The target is a nucleotidyltransferase domain-containing protein from a Chloroflexota bacterium: MNPRRTRQVRTRKNKRVAPREIRAVVKKITQHFDPERVILFGSYAYGKPNAFSDVDLLVVLKTHERPRAKQIEIVRALSPHPFGMDILVRTPEQLEQRIRLGDPFMQEIAQRGKVLYERPRR

The starting binder is an antibody Fv: VH: EVQLQQSGAELVRPGALVKLSCKASGFTFTYSKMHWVKQRPEQGLEWIGRIRPFNGNTIYDPKFQGKASITADTSSNTAYLQLSSLTSEDTAVYYCARSDYFDFFGPMDYWGQGTSVTVSS VL: DIQMTQSPASLSVSVGETVTITCRASENIFSFLAWYQQKQGKSPQLLVYAASNLADGVPSRFSGSGSGTQYSLKINSLQSEDFGNYYCQHTYFKPPYTFGGGTKLEIK

Modelled complex:
Amino acid sequence: MNPRRTRQVRTRKNKRVAPREIRAVVKKITQHFDPERVILFGSYAYGKPNAFSDVDLLVVLKTHERPRAKQIEIVRALSPHPFGMDILVRTPEQLEQRIRLGDPFMQEIAQRGKVLYERPRR
Amino acid sequence: EVQLQQSGAELVRPGALVKLSCKASGFTFTYSKMHWVKQRPEQGLEWIGRIRPFNGNTIYDPKFQGKASITADTSSNTAYLQLSSLTSEDTAVYYCARSDYFDFFGPMDYWGQGTSVTVSS
Amino acid sequence: DIQMTQSPASLSVSVGETVTITCRASENIFSFLAWYQQKQGKSPQLLVYAASNLADGVPSRFSGSGSGTQYSLKINSLQSEDFGNYYCQHTYFKPPYTFGGGTKLEIK
């Protein structure tokens, strides 16, 4: 466990996050956590991001842990953060359930999100 | 128990600078977002901005760009609001509030008691 | 920026009555909406989050509803402790996280 690596903050002065920076974060996630999918949503997927916009990622992975605990692990593993980001974790079953129940937020992600990683089929 | 203890009332002159503090206890400070909210006398709430203490990432309402500066000190679990070039329009109560860093519906679920700032000549 | 338009601005009602306060967002906020109560001289307190979930300790006479751009807070059988100011706020991932203009709920 890495209790505190640094308090220094990476600052972005009026600059959008480049796609290659997003892909680098996704690569770290896939290498350490082996998710089924990583989906970009929000401003960077289907809106107009500005210098204050976070990069919003849905990480779909199977886990026996609560989603909050897994989110903490991922956020800490990505430190130091090169830009502002939101990490949302859902299991495949949770995502399917929310979509079936008509959750408009999960439906928007499913319809408009950009899949940045998907585990190869066997 | 969650507590947000804010610094005491300020009486300042126009053109001055003030720095307000909000000390957090009862939760993991770095797992939060710390917000600042302005309320002028007999008026509504205005969101100023928020900081993520984990990495210092800070955002502001454009109306407060150049007026407000939000910082956090993780060693003391304290968030700060600095207001510069004070005018009578800055006379207000200023609240700090927290939301959960990891909760997308993250409302401001705990609020400080507020700090009164009075700008008079 | 997402604008939050709250109505009415004030309301004068009697104990035991039922009231509805509305909040309109200028664009879809996908139920990322919170309601706060502020009693005279006190800090705001969370009542409702995610449009319809009651915060811990909030009486069941309060309920939130809505989706898209239209949201409501309903208070059934008003009690004397319910008078004060009410604010909506969006918490959608497009900051700033603006508040509605507020509703002052007064005893008739």

The prefixes H: and L: mark the antibody's heavy and light chains, and target residues have no prefix. Numbering is sequential along each chain rather than by an antibody scheme. All structures and outcomes here are computed predictions, and real binding may differ.

The site mixes charged and nonpolar surfaces. Acidic D54 and D86 face arginines of the CDR-H2 loop, while CDR-H3 lies against a helix bearing R68, Q71, I72 and V75 and also reaches F41 and F105. The light chain covers P104, F105 and E108 and touches the loop at G42. Each variant is made from, and compared with, the best design so far, called the parent.

## Variant 1: H:R52 and H:F54

H:R52->H replaces an arginine that forms salt bridges with D54 and D86, and H:F54->A removes a ring lying against V75, S79 and H81. Predicted affinity is much lower, and no reliable binding pose emerges. Histidine is shorter than arginine and mostly neutral, while alanine covers little surface, so either replacement could be responsible.

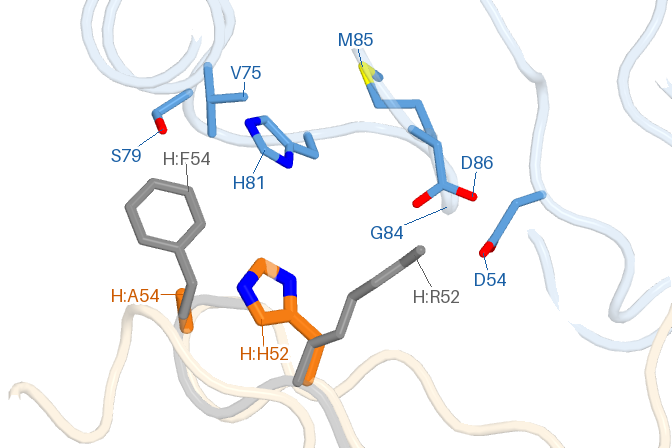
H:R52->H and H:F54->A, with old side chains in gray, new ones in orange and target residues, including D54, H81 and D86, in blue. Only one of the repeated predictions is pictured each time, with dashes for its possible hydrogen bonds; only those that persist from model to model count as bonds in the text.

## Variant 2: H:R52 and H:N55

H:R52->K offers D54 and D86 a different cation, and H:N55->D puts a charge on a hydrogen-bond partner of H81. The variant has lower predicted affinity. The new residues keep these contacts, H:K52 bonds to the M85 backbone, and H:K33 pairs with D86. However, the antibody shifts, drawing H:F104 off F41 and D86, and L:F93 off G42. The lost packing may outweigh the polar gains.

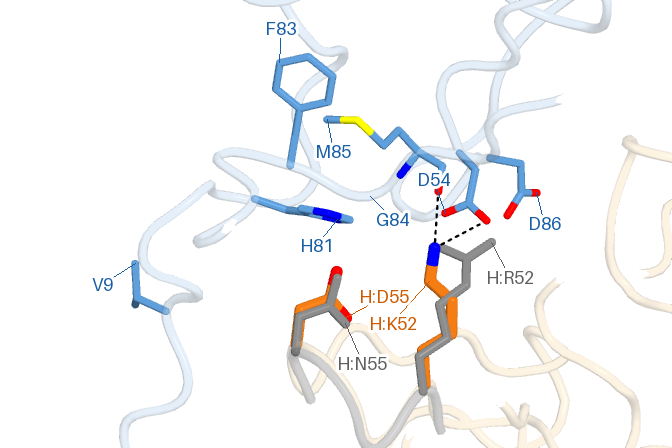
H:R52->K and H:N55->D near D54, H81, M85 and D86.

## Variant 3: L:F30 and L:F32

L:F30->M replaces a ring resting on P104, F105 and E108, and L:F32->L replaces another on F105. Predicted affinity is higher, and both replacements pass into the new parent. Methionine and leucine touch the same residues as before, so the contacts do not explain the gain. Flexible aliphatic side chains may simply fit this patch more comfortably.

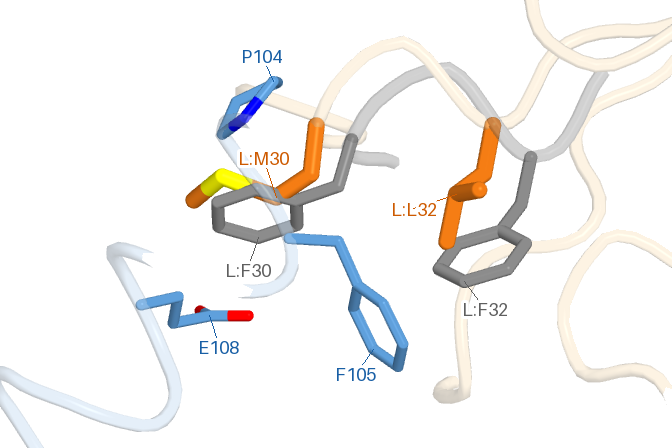
L:F30->M and L:F32->L beside P104, F105 and E108.

## Variant 4: H:F54 and L:F93

H:F54->Q alters a residue that, in this parent, touches V75 and H81 and makes a backbone hydrogen bond to R7. L:F93->Y adds a hydroxyl to a ring against G42, S43 and Y46. Together they give higher predicted affinity, and this variant becomes the parent.

H:Q54 stays against H81 and hydrogen-bonds to it and to S79, while L:Y93 keeps the old ring's packing. Elsewhere, H:K33 gains a salt bridge to D86 and H:N55 loses its bond to H81. An amide plausibly suits this polar loop, although its contribution cannot be separated from the tyrosine's.

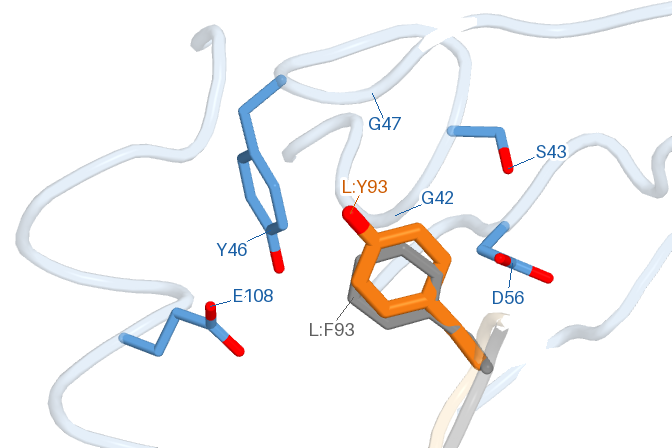
L:F93->Y with G42, S43 and Y46.

## Variant 5: H:Q54 and H:F104

H:Q54->P removes the amide bonded to S79 and H81, and H:F104->L replaces a ring set among F41, D56, D86 and F105. Predicted affinity is far lower, and the antibody cannot be placed with confidence. Proline cannot supply those hydrogen bonds and may distort the loop, while leucine probably fills the ring's space poorly.

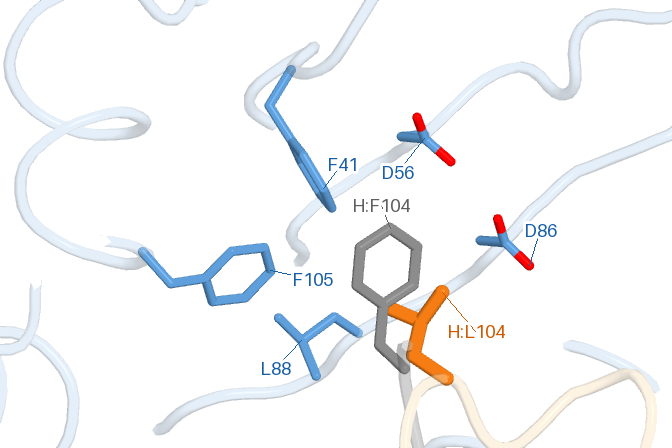
H:F104->L among F41, D56, D86 and F105.

## Variant 6: H:F104 and L:L32

H:F104->L, at the contact with F41, D56, D86 and F105, now accompanies L:L32->M, which alters another neighbor of F105. The result is much lower predicted affinity. In a shifted pose, H:L104 reaches only L88 and F105, L:M32 merely grazes R98, and H:K33 parts from D86. Both variants with H:L104 fare badly, suggesting that the broad ring helps seat CDR-H3, though neither isolates it.

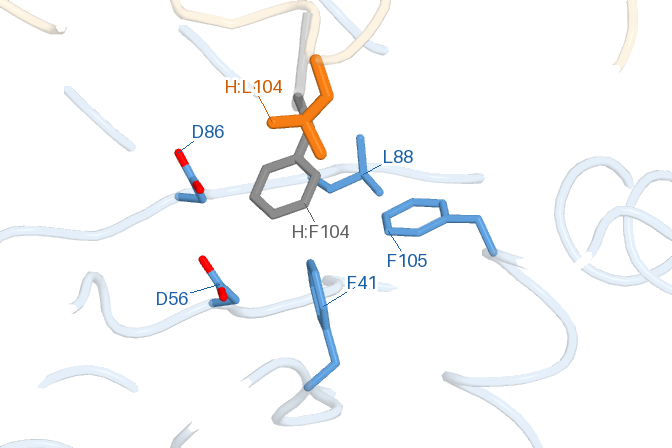
H:F104->L with F41, D86, L88 and F105.

## Variant 7: H:R52 and H:F105

H:R52->T shortens the side chain that engages D54, D86 and the M85 backbone. H:F105->L replaces a ring touching the target's own F105. Predicted affinity falls far below the parent's, with no dependable pose. Threonine has neither the charge nor the reach to bridge the carboxylates, and the loss of aromatic packing may add to the cost.

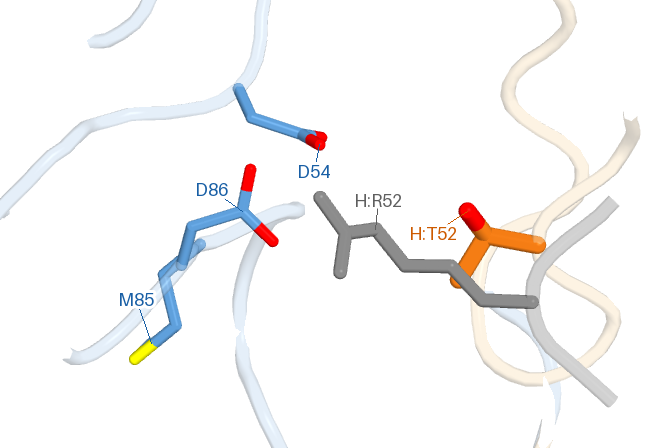
H:R52->T near D54, M85 and D86.

## Variant 8: H:D100 and H:F102

H:D100->S removes the charge paired with R68. H:F102->W enlarges a residue that lies along R68, Q71, I72 and V75, with a backbone hydrogen bond to Q71. This pair lowers predicted affinity sharply. H:S100 makes no consistent contact, H:W102 touches only R68, and H:Y31 moves from I72 to R76. The indole may be too bulky here, but the missing salt bridge could matter as much.

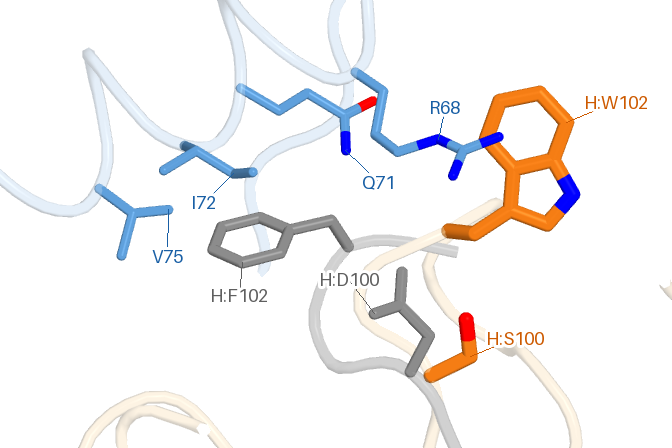
H:D100->S and H:F102->W beside R68, Q71, I72 and V75.

## Variant 9: H:F102 and L:Y93

H:F102->Q replaces the ring on the R68 to V75 helix, and L:Y93->D replaces the ring on G42, S43 and Y46. Predicted affinity is much lower, and the arrangement of the complex is uncertain. Both replacements trade a flat packing surface for a smaller polar group, which is probably costly to bury.

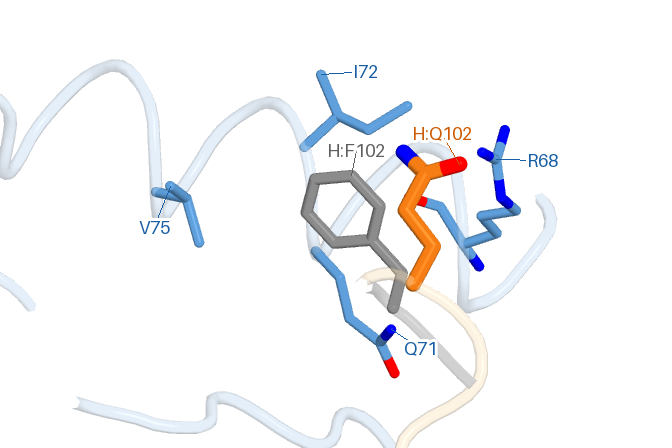
H:F102->Q overlaid on the parent's pose, with R68, Q71, I72 and V75.

## Variant 10: H:R52 and L:M30

H:R52->K changes the partner of D54, D86 and M85, while L:M30->F restores the starting ring at P104, F105 and E108. The combination has far lower predicted affinity. The antibody adopts a different pose, with L:F30 against R98, D103 and P104, although H:K52 still pairs with D54 and D86. Keeping the charge apparently does not guarantee the same orientation.

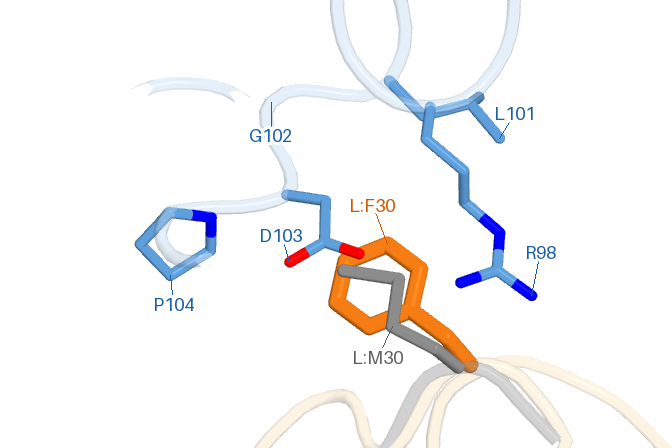
L:M30->F near R98, D103 and P104, with the parent overlaid on the variant's pose.

## Variant 11: H:F102 and L:L32

H:F102->D puts a carboxylate in place of the ring along R68, Q71, I72 and V75. L:L32->I moves the branch point of a side chain touching F105. Predicted affinity drops steeply, and no trustworthy pose is found. Despite the nearby R68, aspartate is probably a poor cover for nonpolar I72 and V75. The isoleucine's share is unknown.

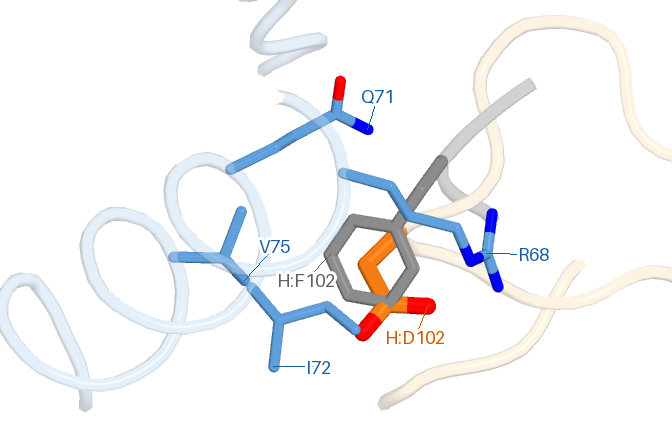
H:F102->D with R68, Q71, I72 and V75.

## Variant 12: H:F102 and L:M30

H:F102->R introduces a positive charge at the contact with the R68 to V75 helix, and L:M30->D a negative one at P104, F105 and E108. Predicted affinity is lower. The antibody docks differently, with H:R102 pairing with D86 and touching F105, and L:D30 engaging Q97 and R100. Repulsion from R68 and E108 may disfavor the parent's pose, and the new salt bridges do not appear to compensate fully.

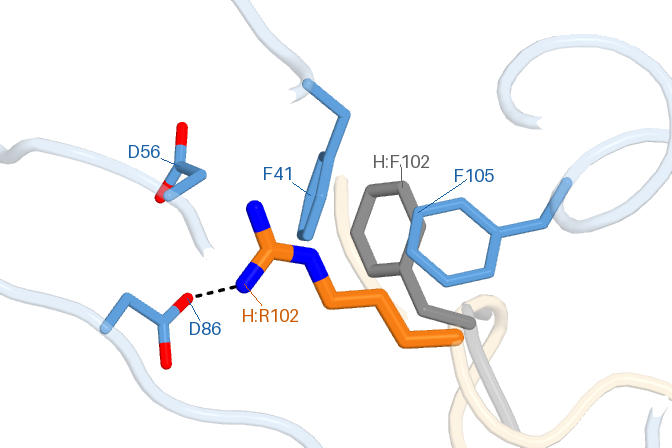
H:F102->R near D86 and F105, with the parent overlaid on the variant's pose.

## Variant 13: H:Y31 and H:K33

H:Y31->F takes the hydroxyl from a residue that touches I72 and hydrogen-bonds to R76. H:K33->N removes a charge paired with D86. Much lower predicted affinity follows. H:F31 only brushes R76, H:N33 has no stable partner, and a shift in pose separates H:R50 from D54 and H:I59 from F52. The polar groups of CDR-H1 may therefore help position the neighboring loop.

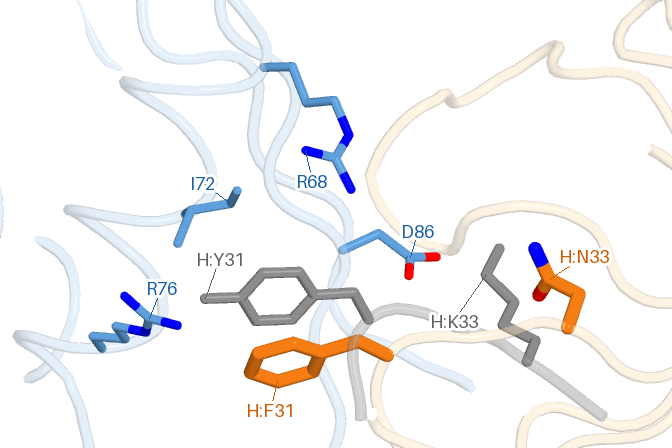
H:Y31->F and H:K33->N with I72, R76 and D86.

## Variant 14: H:R52 and L:S31

H:R52->K, at the contact with D54, D86 and M85, is combined with L:S31->P, at a residue that scarcely reaches P104. Predicted affinity is far lower. H:K52 keeps the salt bridges, but in a different pose that leaves L:P31 grazing R98. All three H:K52 variants move the antibody, which suggests that arginine's planar guanidinium fixes a geometry that lysine cannot, though each carries a second replacement.

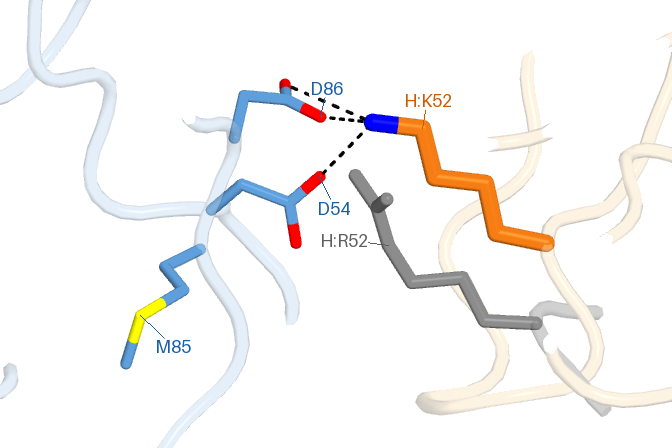
H:R52->K beside D54, M85 and D86.

## Variant 15: H:R50 and L:Y93

H:R50->Y replaces a salt-bridge partner of D54, and L:Y93->H changes the ring against G42, S43 and Y46. Relative to the parent, predicted affinity is much lower, and the pose is unresolved. Lost charge pairing at D54 is a plausible cause, as is poorer packing by the smaller, more polar histidine.

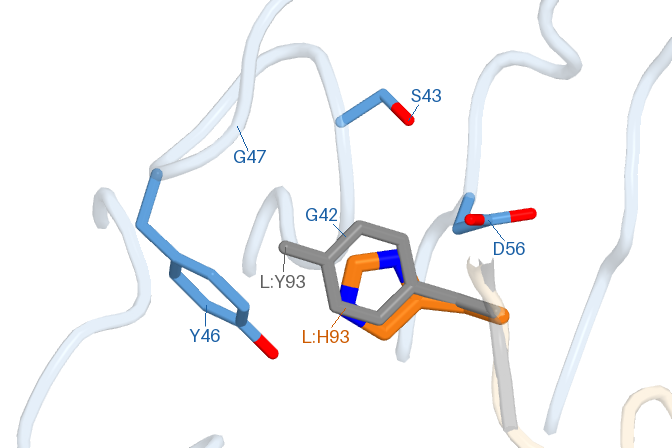
L:Y93->H overlaid on the parent's pose, with G42, S43 and Y46.

## Variant 16: H:T58 and H:F102

H:T58->E adds a charge at a glancing contact with F52, and H:F102->L replaces the ring spanning R68, Q71, I72 and V75. Predicted affinity comes out far lower. H:E58 still just skims F52, and H:L102 keeps the old contacts except V75. So small a difference does not fully explain the result. Leucine's shorter reach may matter, or the glutamate may be unfavorable near this partly acidic site.

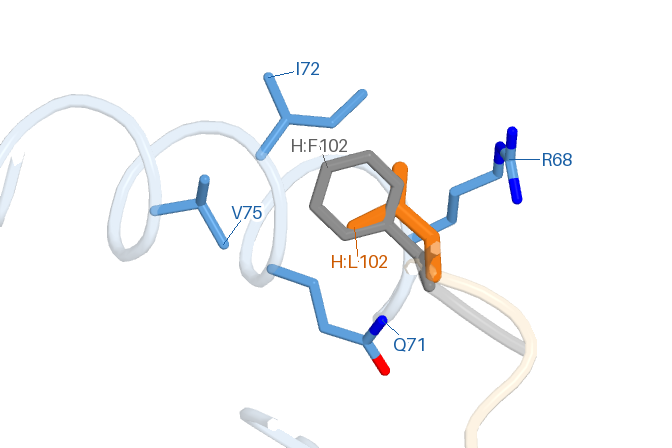
H:F102->L along R68, Q71, I72 and V75.

## The resulting design

The best design is variant 4, which carries L:F30->M, L:F32->L, H:F54->Q and L:F93->Y. Its predicted affinity is much higher than that of the starting antibody, and its interface is modelled with confidence.

Its sequence is: VH: EVQLQQSGAELVRPGALVKLSCKASGFTFTYSKMHWVKQRPEQGLEWIGRIRPQNGNTIYDPKFQGKASITADTSSNTAYLQLSSLTSEDTAVYYCARSDYFDFFGPMDYWGQGTSVTVSS VL: DIQMTQSPASLSVSVGETVTITCRASENIMSLLAWYQQKQGKSPQLLVYAASNLADGVPSRFSGSGSGTQYSLKINSLQSEDFGNYYCQHTYYKPPYTFGGGTKLEIK

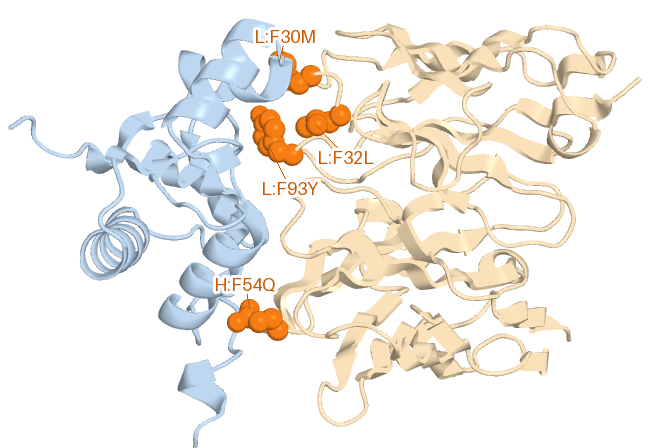
The final complex, with the target in pale blue, the antibody in pale orange and side chains that differ from the start as orange spheres.

Because the replacements come in pairs, preferences at single positions are inferences. The predictions favor positive charges facing D54 and D86, supplied by H:K33, H:R50 and H:R52, with arginine preferred to lysine at the last of these. They also favor phenylalanines in CDR-H3: H:F102 along the R68 to V75 helix, supported by H:D100 at R68 and H:Y31 at I72 and R76, and H:F104 against F41 and F105.

Around this core, they favor aliphatic L:M30 and L:L32 on the F105 patch, polar H:Q54 at S79 and H81, and aromatic L:Y93 over G42, S43 and Y46. They disfavor removing the paired charges, putting leucine in place of H:F104, or exchanging H:F102 for a smaller, larger or polar side chain.